Interviewer: A glycine just past the end of a target strand has no side chain to offer, yet it meets the binder backbone to backbone. It belongs to a STAS domain-containing protein from Nonomuraea, and our sequence may be one domain of that protein.

The target is: MDALTLTTRERDGTATVSVAGEIDIATIGQLRRYVLEIVAGGVRRVVLDMTKVSFIDAAGLGAMVGLATLAAQRGVALVLGEVSAAVTRLVEVTGLGDRFAVQTG

The starting binder, a nanobody, is: DVQLVESGGGLVQPGGSLRLSCAASESIRNVYALAWYRQGPGEQRELVAVILASGTTKYADSVKGRFTISRDNAKNMVYLLMSNLRPEDTAVYYCNRNSESPWGQGTQVTVSS

Backbone model:
């Protein structure tokens, strides 16, 4: 059974998605579908809380960058809120951190 | 959520330096993006600088080369070192988690001769 748990809290046009488990080729589709449905729902911003992400590989991070691009095309900022050590390490080694939206205020 | 309290503002002469501090109520180690913003009278709040969990920094063009953002995860502090200050840097400065947390009171910086 896939070990990815997704939950959402919405407030003031912001959806905060808690992501728990592993992000890899087996779970990317679940994450993508979940986030895109929220984007279609008309929020201004999606915040990913990734403190409970125990594993992520380069394919998973690349898919998240793709999601950020798709969200931006629809006027929705996809940002990282909090991150686990696994996510931080991967963002550091890949240099892909700049691909997520930074809010102007 | 992490509570963020700004301090260190004041009155300074053009060309001067000032260091702003942002004290977090909880660990900032896992916070992906921490940023300083500013808002002048009658203006919209604008992003000044951001520091990511990776250590990567980015700056608004208007402050590039003059301001330095840093974070000290052990002390739960974020700093903005401002150098070569100009009158147009006058604003209330705010620290925030990429605009996702409640805004604090801010700290006033006034650059005036």
């Amino acid at each position: 059974m896939d070990a990815l748990t997704l939950t959402t809290r919405e407030r003031d046009g912001t959806a905060t998605v808690s992501v728990a488990g592993e992000i890899d080729i087996a779970t990317i589709g679940q994450l993508r579908r979940y986030v895109l449905e929220i984007v279609a729902g008309g929020v201004r911003r999606v915040v990913l809380d990734m403190t409970k992400v125990s594993f992520i590989d380069a394919a998973g991070l690349g898919a998240m960058v793709g999601l950020a691009t798709l969200a931006a095309q629809r006027g929705v900022a996809l940002v990282l809120g909090e991150v686990s050590a696994a996510v931080t390490r991967l963002v550091e080694v890949t240099g892909l951190g700049d691909r997520f939206a930074v809010q102007t205020g | 959520d992490v509570q963020l309290v700004e301090s260190g503002g004041g009155l300074v002469q053009p060309g001067g330096s000032l260091r702003l501090s942002c004290a977090a109520s909880e660990s900032i180690r896992n916070v992906y993006a921490l940023a300083w913003y500013r808002q002048g009278p009658g203006e919209q709040r604008e992003l000044v600088a951001v520091i990511l969990a990776s250590g990567t920094t980015k700056y608004a063009d208007s402050v590039k080369g003059r301001f330095t953002i840093s974070r000290d995860n052990a002390k739960n502090m974020v700093y903005l070192l401002m150098s070569n200050l100009r009158p147009e840097d006058t604003a209330v400065y705010y620290c925030n988690r990429n605009s996702e947390s409640p805004w604090g009171q801010g700290t006033q910086v006034t650059v005036s001769s």

How do they meet?

Designer: Every structure and binding outcome here is predicted, and none is measured. Numbering runs sequentially along each chain, with no antibody scheme. That glycine is the target's Gly81, paired with Tyr32 in the binder's CDR1 loop. CDR2 reaches the target's helical Glu92, Gly97 and Asp98, while CDR3 spans its strand residues Arg45 and Val47 and its loop around Val102.

Interviewer: True or false: compared with the starting design, p.Tyr32Phe + p.Glu100Tyr changes binding very little.

Designer: False; predicted binding improves, and this becomes the incumbent, the design that edits build on. Binder Phe32 gives up a hydrogen bond to the target's Gly97 backbone, but keeps its other contacts and adds Val91. In CDR3, Glu100 rests only on target Val47, whereas Tyr100 also covers Arg45, Val79 and Gly81 and hydrogen-bonds to the Gly81 backbone. Both rings plausibly suit these largely nonpolar surfaces, though neither edit can take sole credit.

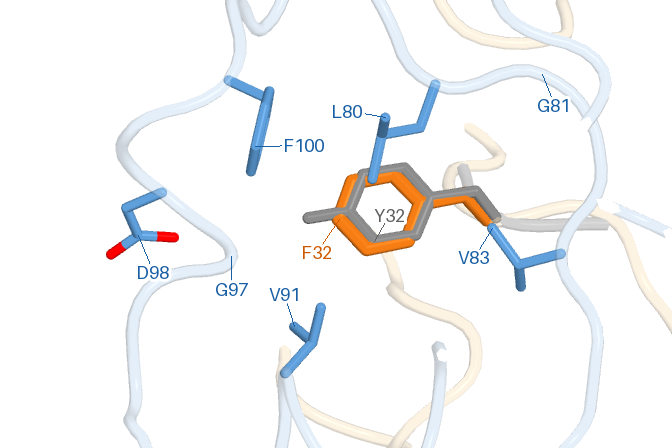
The p.Tyr32Phe edit, old side chain gray and new orange, with target residues including Leu80, Val83, Val91 and Gly97 in blue. Each close-up shows one of several predicted models, with close polar atoms joined by dashes; a bond that most other predictions lack is treated as absent in the text.

Interviewer: Does p.Ser27Thr + p.Phe32Ser weaken or strengthen the association?

Designer: It weakens it greatly in the prediction, leaving no reliable binding pose. In CDR1, Ser27 only grazes target Glu82, while Phe32 nestles among target Leu80, Val83, Val91 and Gly97. A small polar serine cannot fill that space, so I suspect the lost ring.

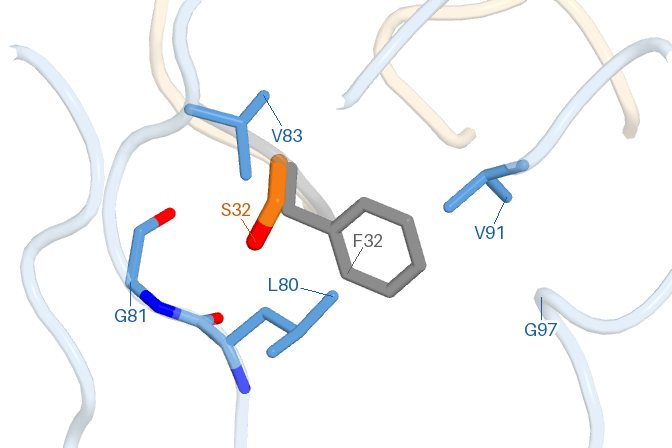
The p.Phe32Ser edit, overlaid on the earlier pose, near target Leu80, Val83 and Val91.

Interviewer: How would you describe the impact of p.Asn30Leu + p.Tyr100Ala on binding?

Designer: Negative, the prediction suggests. In CDR1, Leu30 keeps the backbone hydrogen bond to target Val83 and adds contact with Thr51. Binder Ala100, however, retains only Val47 from the target patch that tyrosine covers, which seems the likelier cost.

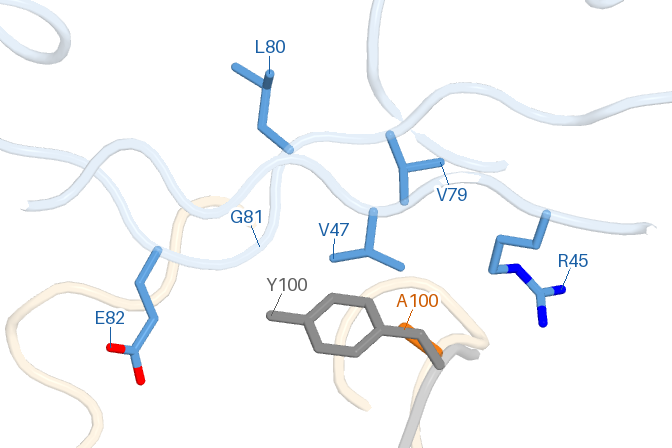
The p.Tyr100Ala edit beside target Arg45, Val47, Val79 and Gly81.

Interviewer: How does p.Asn30Leu + p.Phe32Gln change affinity?

Designer: It sharply lowers predicted affinity, and the binder has no dependable placement. Binder Leu30 still allows a pose in the previous step, so suspicion falls on Gln32, which brings a polar amide to a hydrophobic patch.

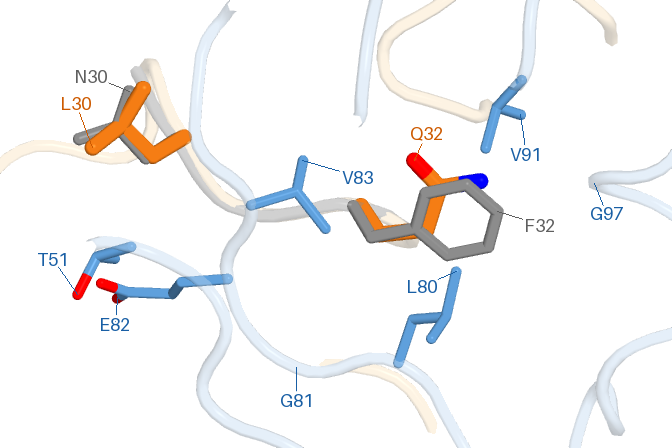
The p.Asn30Leu + p.Phe32Gln edits near target Thr51, Leu80, Val83 and Val91.

Interviewer: How is the thermodynamic favourability of binding affected by p.Asn30Val + p.Phe32Val?

Designer: It is predicted to go far down, with no convincing complex. Valine is nonpolar but short, so it may not reach where the binder's ring does. Branching close to the backbone might also disturb CDR1's pairing with target Gly81 and Val83.

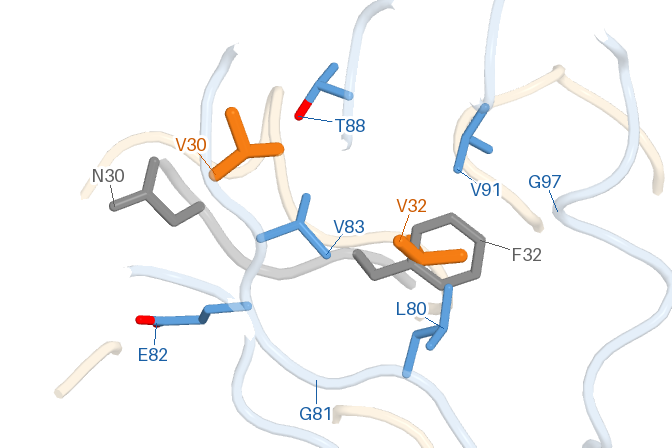
The p.Asn30Val + p.Phe32Val edits near target Gly81, Val83 and Val91.

Interviewer: True or false: against the incumbent, p.Ser54Asn + p.Asn98Ser changes binding very little.

Designer: False; modelled binding deteriorates severely. In the incumbent, CDR2's Ser54 touches target Glu92, and CDR3's Asn98 lies against target Val102 while hydrogen-bonding to the Gln103 backbone. Serine may be too short to replace that amide, but without a trustworthy pose either edit could be responsible.

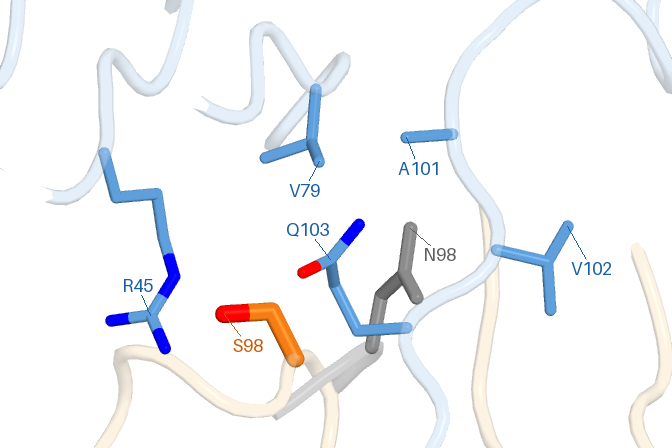
The p.Asn98Ser edit, overlaid on the earlier pose, near target Ala101, Val102 and Gln103.

Interviewer: Does p.Ser99Asp + p.Tyr100Phe weaken or strengthen the association?

Designer: It weakens it, as computed. In CDR3, Asp99 keeps serine's backbone hydrogen bond to target Arg45 and adds a salt bridge to it, but binder Phe100 loses target Val79 and the hydrogen bond to Gly81. The tyrosine hydroxyl may matter, or the new charge may cost more in shed water than it repays.

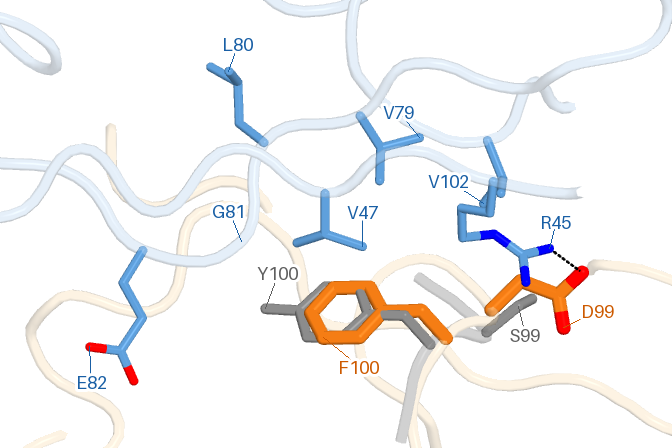
The p.Ser99Asp + p.Tyr100Phe edits beside target Arg45, Val47, Val79 and Gly81.

Interviewer: How would you describe the impact of p.Val50Leu + p.Lys58Glu?

Designer: Severely negative, according to the prediction, and no clear pose emerges. In CDR2, Lys58 forms a salt bridge with target Asp98, so glutamate could turn attraction into repulsion. Leucine may also crowd target Val102, which binder Val50 already touches.

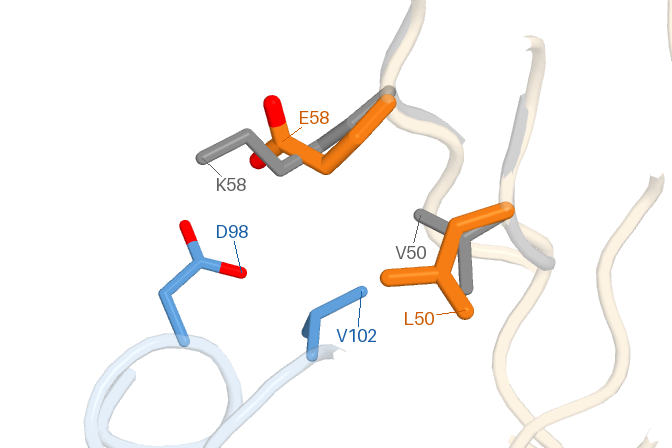
The p.Val50Leu + p.Lys58Glu edits, overlaid on the earlier pose, near target Asp98 and Val102.

Interviewer: How does p.Asn30Trp + p.Asn98His change affinity?

Designer: Expected affinity falls steeply, and the pose becomes uncertain. Both binder asparagines sit close to target backbone, at Val83 and Gln103 respectively. Bulkier rings may not fit there, though the two effects cannot be separated.

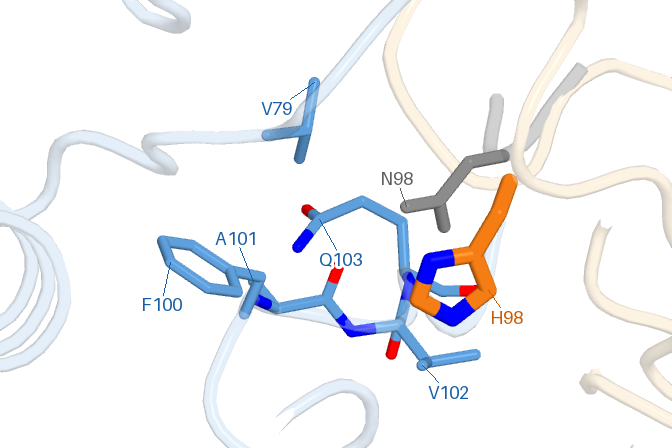
The p.Asn98His edit, overlaid on the earlier pose, near target Val102 and Gln103.

Interviewer: What happens to the favourability of binding with p.Asn30Tyr + p.Tyr100Asn?

Designer: It drops a long way in the prediction, with no reliable arrangement to inspect. Binder Asn100 probably cannot cover target Val47 and Val79 as a ring does, and the bulk of Tyr30 may add to the trouble.

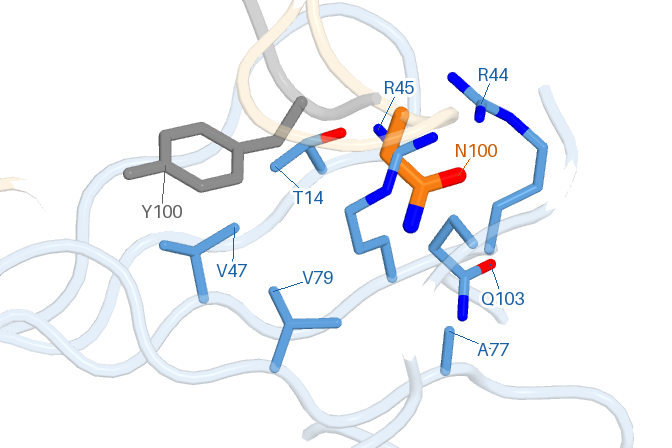
The p.Tyr100Asn edit, overlaid on the earlier pose, near target Arg45, Val47 and Val79.

Interviewer: True or false: p.Phe32Leu + p.Asn98Asp changes binding very little.

Designer: False; predicted binding deteriorates badly, and no credible pose remains. Both edits look conservative, but leucine lacks the flat ring that meets target Val83 and Val91, and aspartate trades a hydrogen-bond donor for a charge near the target backbone. Either might explain it.

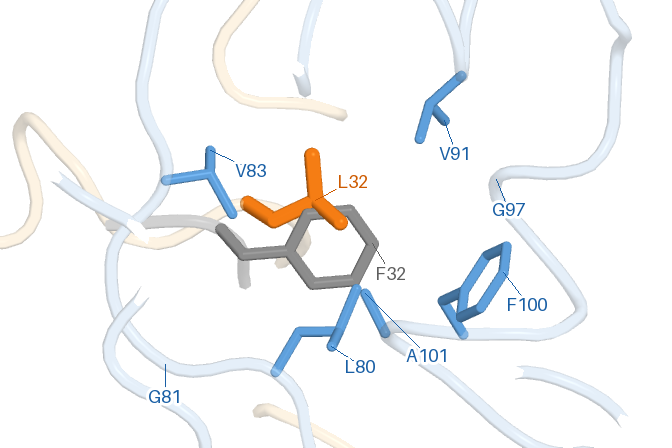
The p.Phe32Leu edit among target Leu80, Val83, Val91 and Gly97.

Interviewer: Does p.Ser27Arg + p.Ser99Ile weaken or strengthen the association?

Designer: It weakens it, as modelled. Binder Arg27 finds no lasting partner. Ile99 exchanges a backbone hydrogen bond to target Arg45 for packing against Val47 and Val79, while binder Tyr100 loses its hold on target Gly81 and binder Val31 leaves target Glu82. Isoleucine may be competing with its neighbour for the same patch.

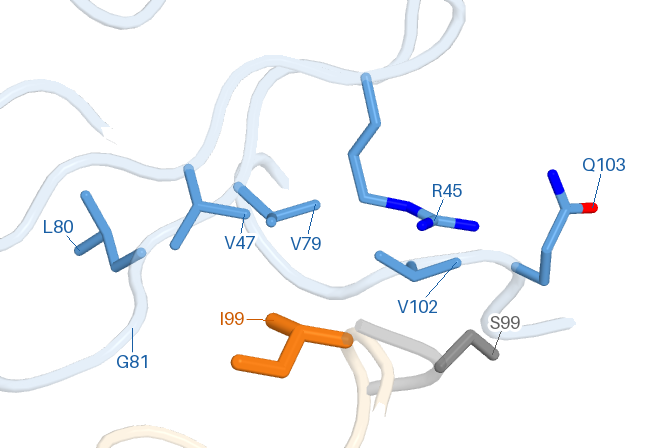
The p.Ser99Ile edit beside target Arg45, Val47 and Val79.

Interviewer: How would you describe the impact of p.Asn30His + p.Phe32Thr?

Designer: Strongly negative, by prediction, with the binder's placement unresolved. Threonine is small and partly polar, a poor match for target Leu80, Val83 and Val91. That fits the other replacements of binder Phe32, although His30 may contribute.

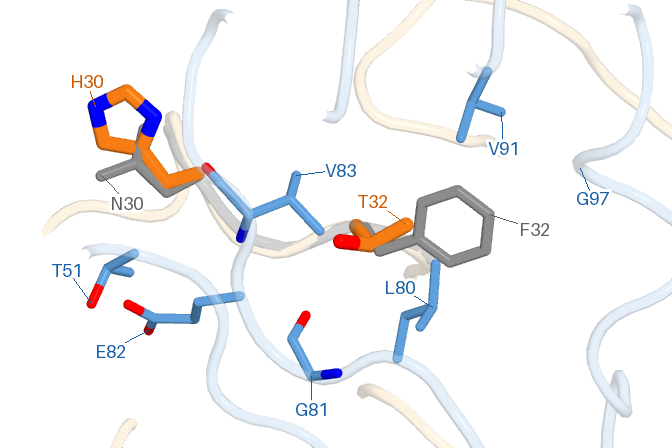
The p.Asn30His + p.Phe32Thr edits, overlaid on the earlier pose, near target Thr51, Leu80, Val83 and Val91.

Interviewer: How does p.Leu52Phe + p.Ala53Ser change affinity?

Designer: It raises predicted affinity, and both edits join the incumbent. In CDR2, Leu52 only brushes target Gly97, whereas Phe52 lies across Gly97, Asp98 and Ala101. Binder Ala53 scarcely reaches target Thr88, while Ser53 packs against it and forms a hydrogen bond. A helical glycine plausibly leaves room for a ring, and threonine suits a hydroxyl partner, but the gain belongs to the pair.

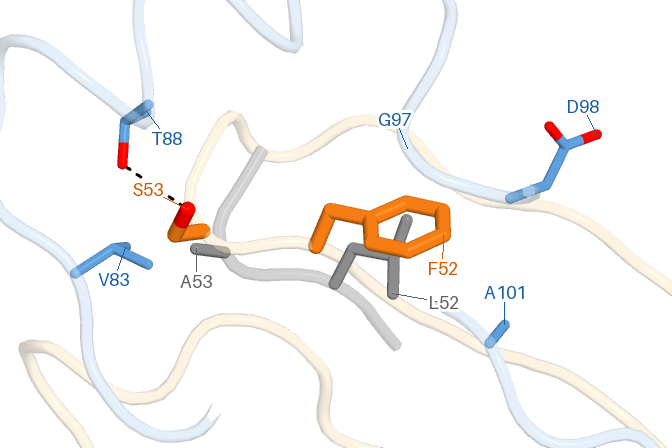
The p.Leu52Phe + p.Ala53Ser edits beside target Thr88, Gly97, Asp98 and Ala101.

Interviewer: How is the favourability of binding affected by p.Ser53Asn + p.Tyr100Ala?

Designer: It is computed to fall far below the new incumbent's. Binder Asn53 keeps a hydrogen bond to target Thr88 but loses the packing, and Ala100 merely skims target Arg45, Val47 and Val79. A new salt bridge from binder Arg97 to target Glu82 apparently cannot compensate.

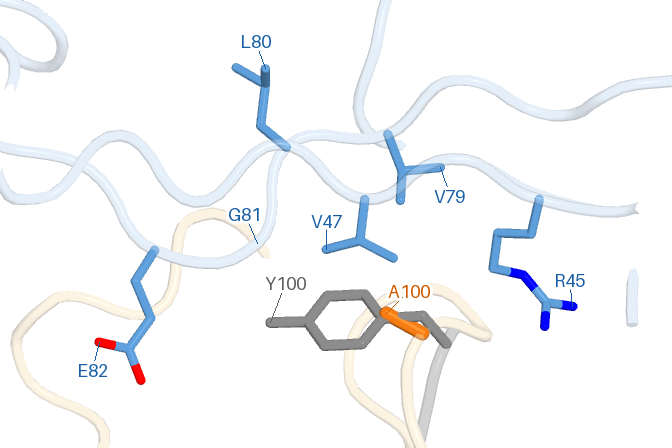
The p.Tyr100Ala edit near target Arg45, Val47, Val79 and Glu82.

Interviewer: True or false: p.Ser99Asp + p.Tyr100Ser changes binding very little.

Designer: False; predicted binding deteriorates greatly. Binder Asp99 stays against target Val102 and gains a backbone hydrogen bond to Arg45, but binder Ser100 hardly reaches that arginine and abandons the rest of the patch. Packing thins elsewhere too, including between binder Ser53 and target Thr88. The missing ring again seems the likeliest cause.

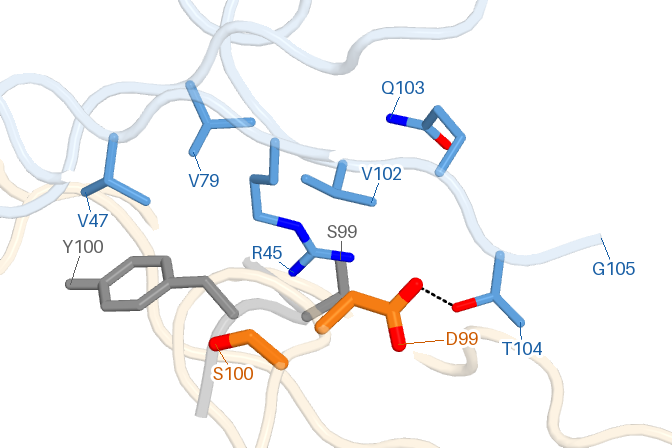
The p.Ser99Asp + p.Tyr100Ser edits near target Arg45, Val47, Val79 and Val102.

Interviewer: Does p.Phe52Leu + p.Ser54His weaken or strengthen the association?

Designer: It weakens the modelled association, despite new salt bridges elsewhere. Binder His54 touches target Glu92 as serine does, but Leu52 makes no consistent contact and Ser53 loses its packing on target Thr88. This supports a role for the binder's Phe52 ring without isolating it.

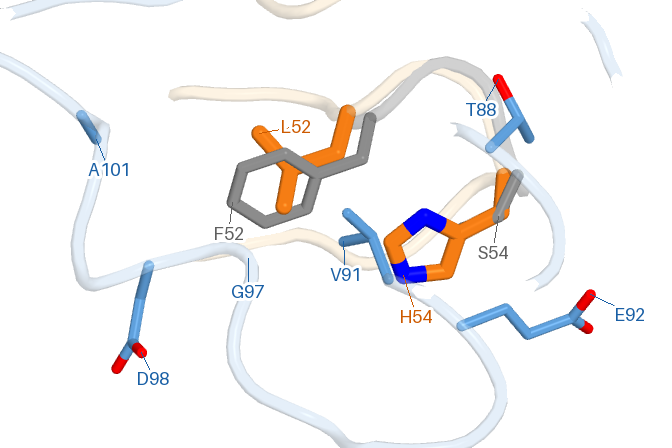
The p.Phe52Leu + p.Ser54His edits near target Thr88, Glu92, Gly97 and Ala101.

Interviewer: How would you describe the impact of p.Arg97Met + p.Tyr100Phe?

Designer: Very negative, the prediction indicates, with no settled pose. Binder Arg97 has only a glancing contact with target Glu82, though its charge may still help, and binder Phe100 lacks the hydroxyl that presumably bonds to target Gly81. The contacts alone do not explain so large a drop.

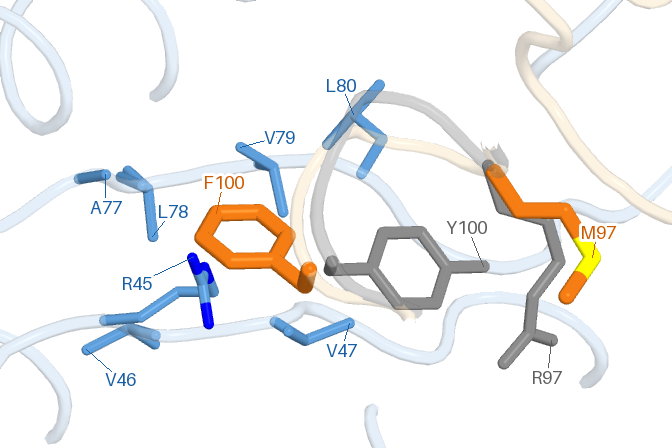
The p.Arg97Met + p.Tyr100Phe edits, overlaid on the earlier pose, near target Arg45, Val47 and Val79.

Interviewer: Which design is best overall?

Designer: The one carrying p.Tyr32Phe + p.Leu52Phe + p.Ala53Ser + p.Glu100Tyr. Its predicted binding is far better than the starting design's, with moderate confidence in the interface.

Its sequence is: DVQLVESGGGLVQPGGSLRLSCAASESIRNVFALAWYRQGPGEQRELVAVIFSSGTTKYADSVKGRFTISRDNAKNMVYLLMSNLRPEDTAVYYCNRNSYSPWGQGTQVTVSS

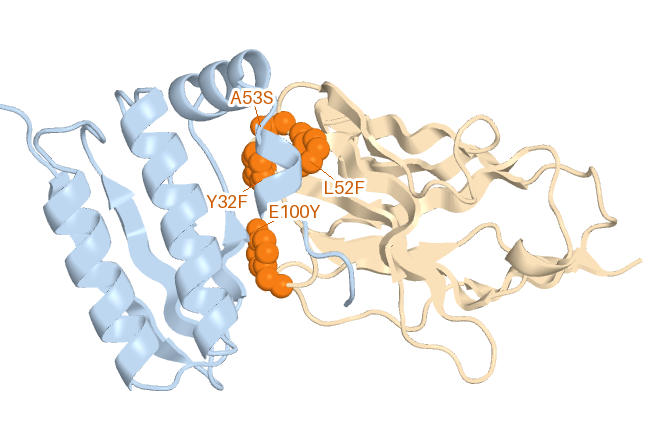
The whole final complex, target pale blue and binder pale orange, with side chains that differ from the start as orange spheres.

Interviewer: What does this target want from a binder?

Designer: The predictions favour an aromatic ring in each binding loop: Phe32 against target Leu80, Val83 and Val91; Phe52 over target Gly97; and Tyr100 across target Arg45, Val47 and Val79, hydrogen-bonded to Gly81. Around them they favour compact polar binder residues: Ser53 at target Thr88, Asn30 pairing backbones with target Val83, and Asn98, which now bonds to the backbone of target Phe100 and Val102. The binder's framework residues Tyr37, Leu47 and Trp103 meet the target's tail.

The predictions disfavour shrinking those rings, dropping the Tyr100 hydroxyl, crowding it from position 99, replacing Asn98 or reversing the binder's charge at position 58. Added salt bridges never make up for lost ring contacts here. Since every step pairs its edits, each single-position preference remains an inference.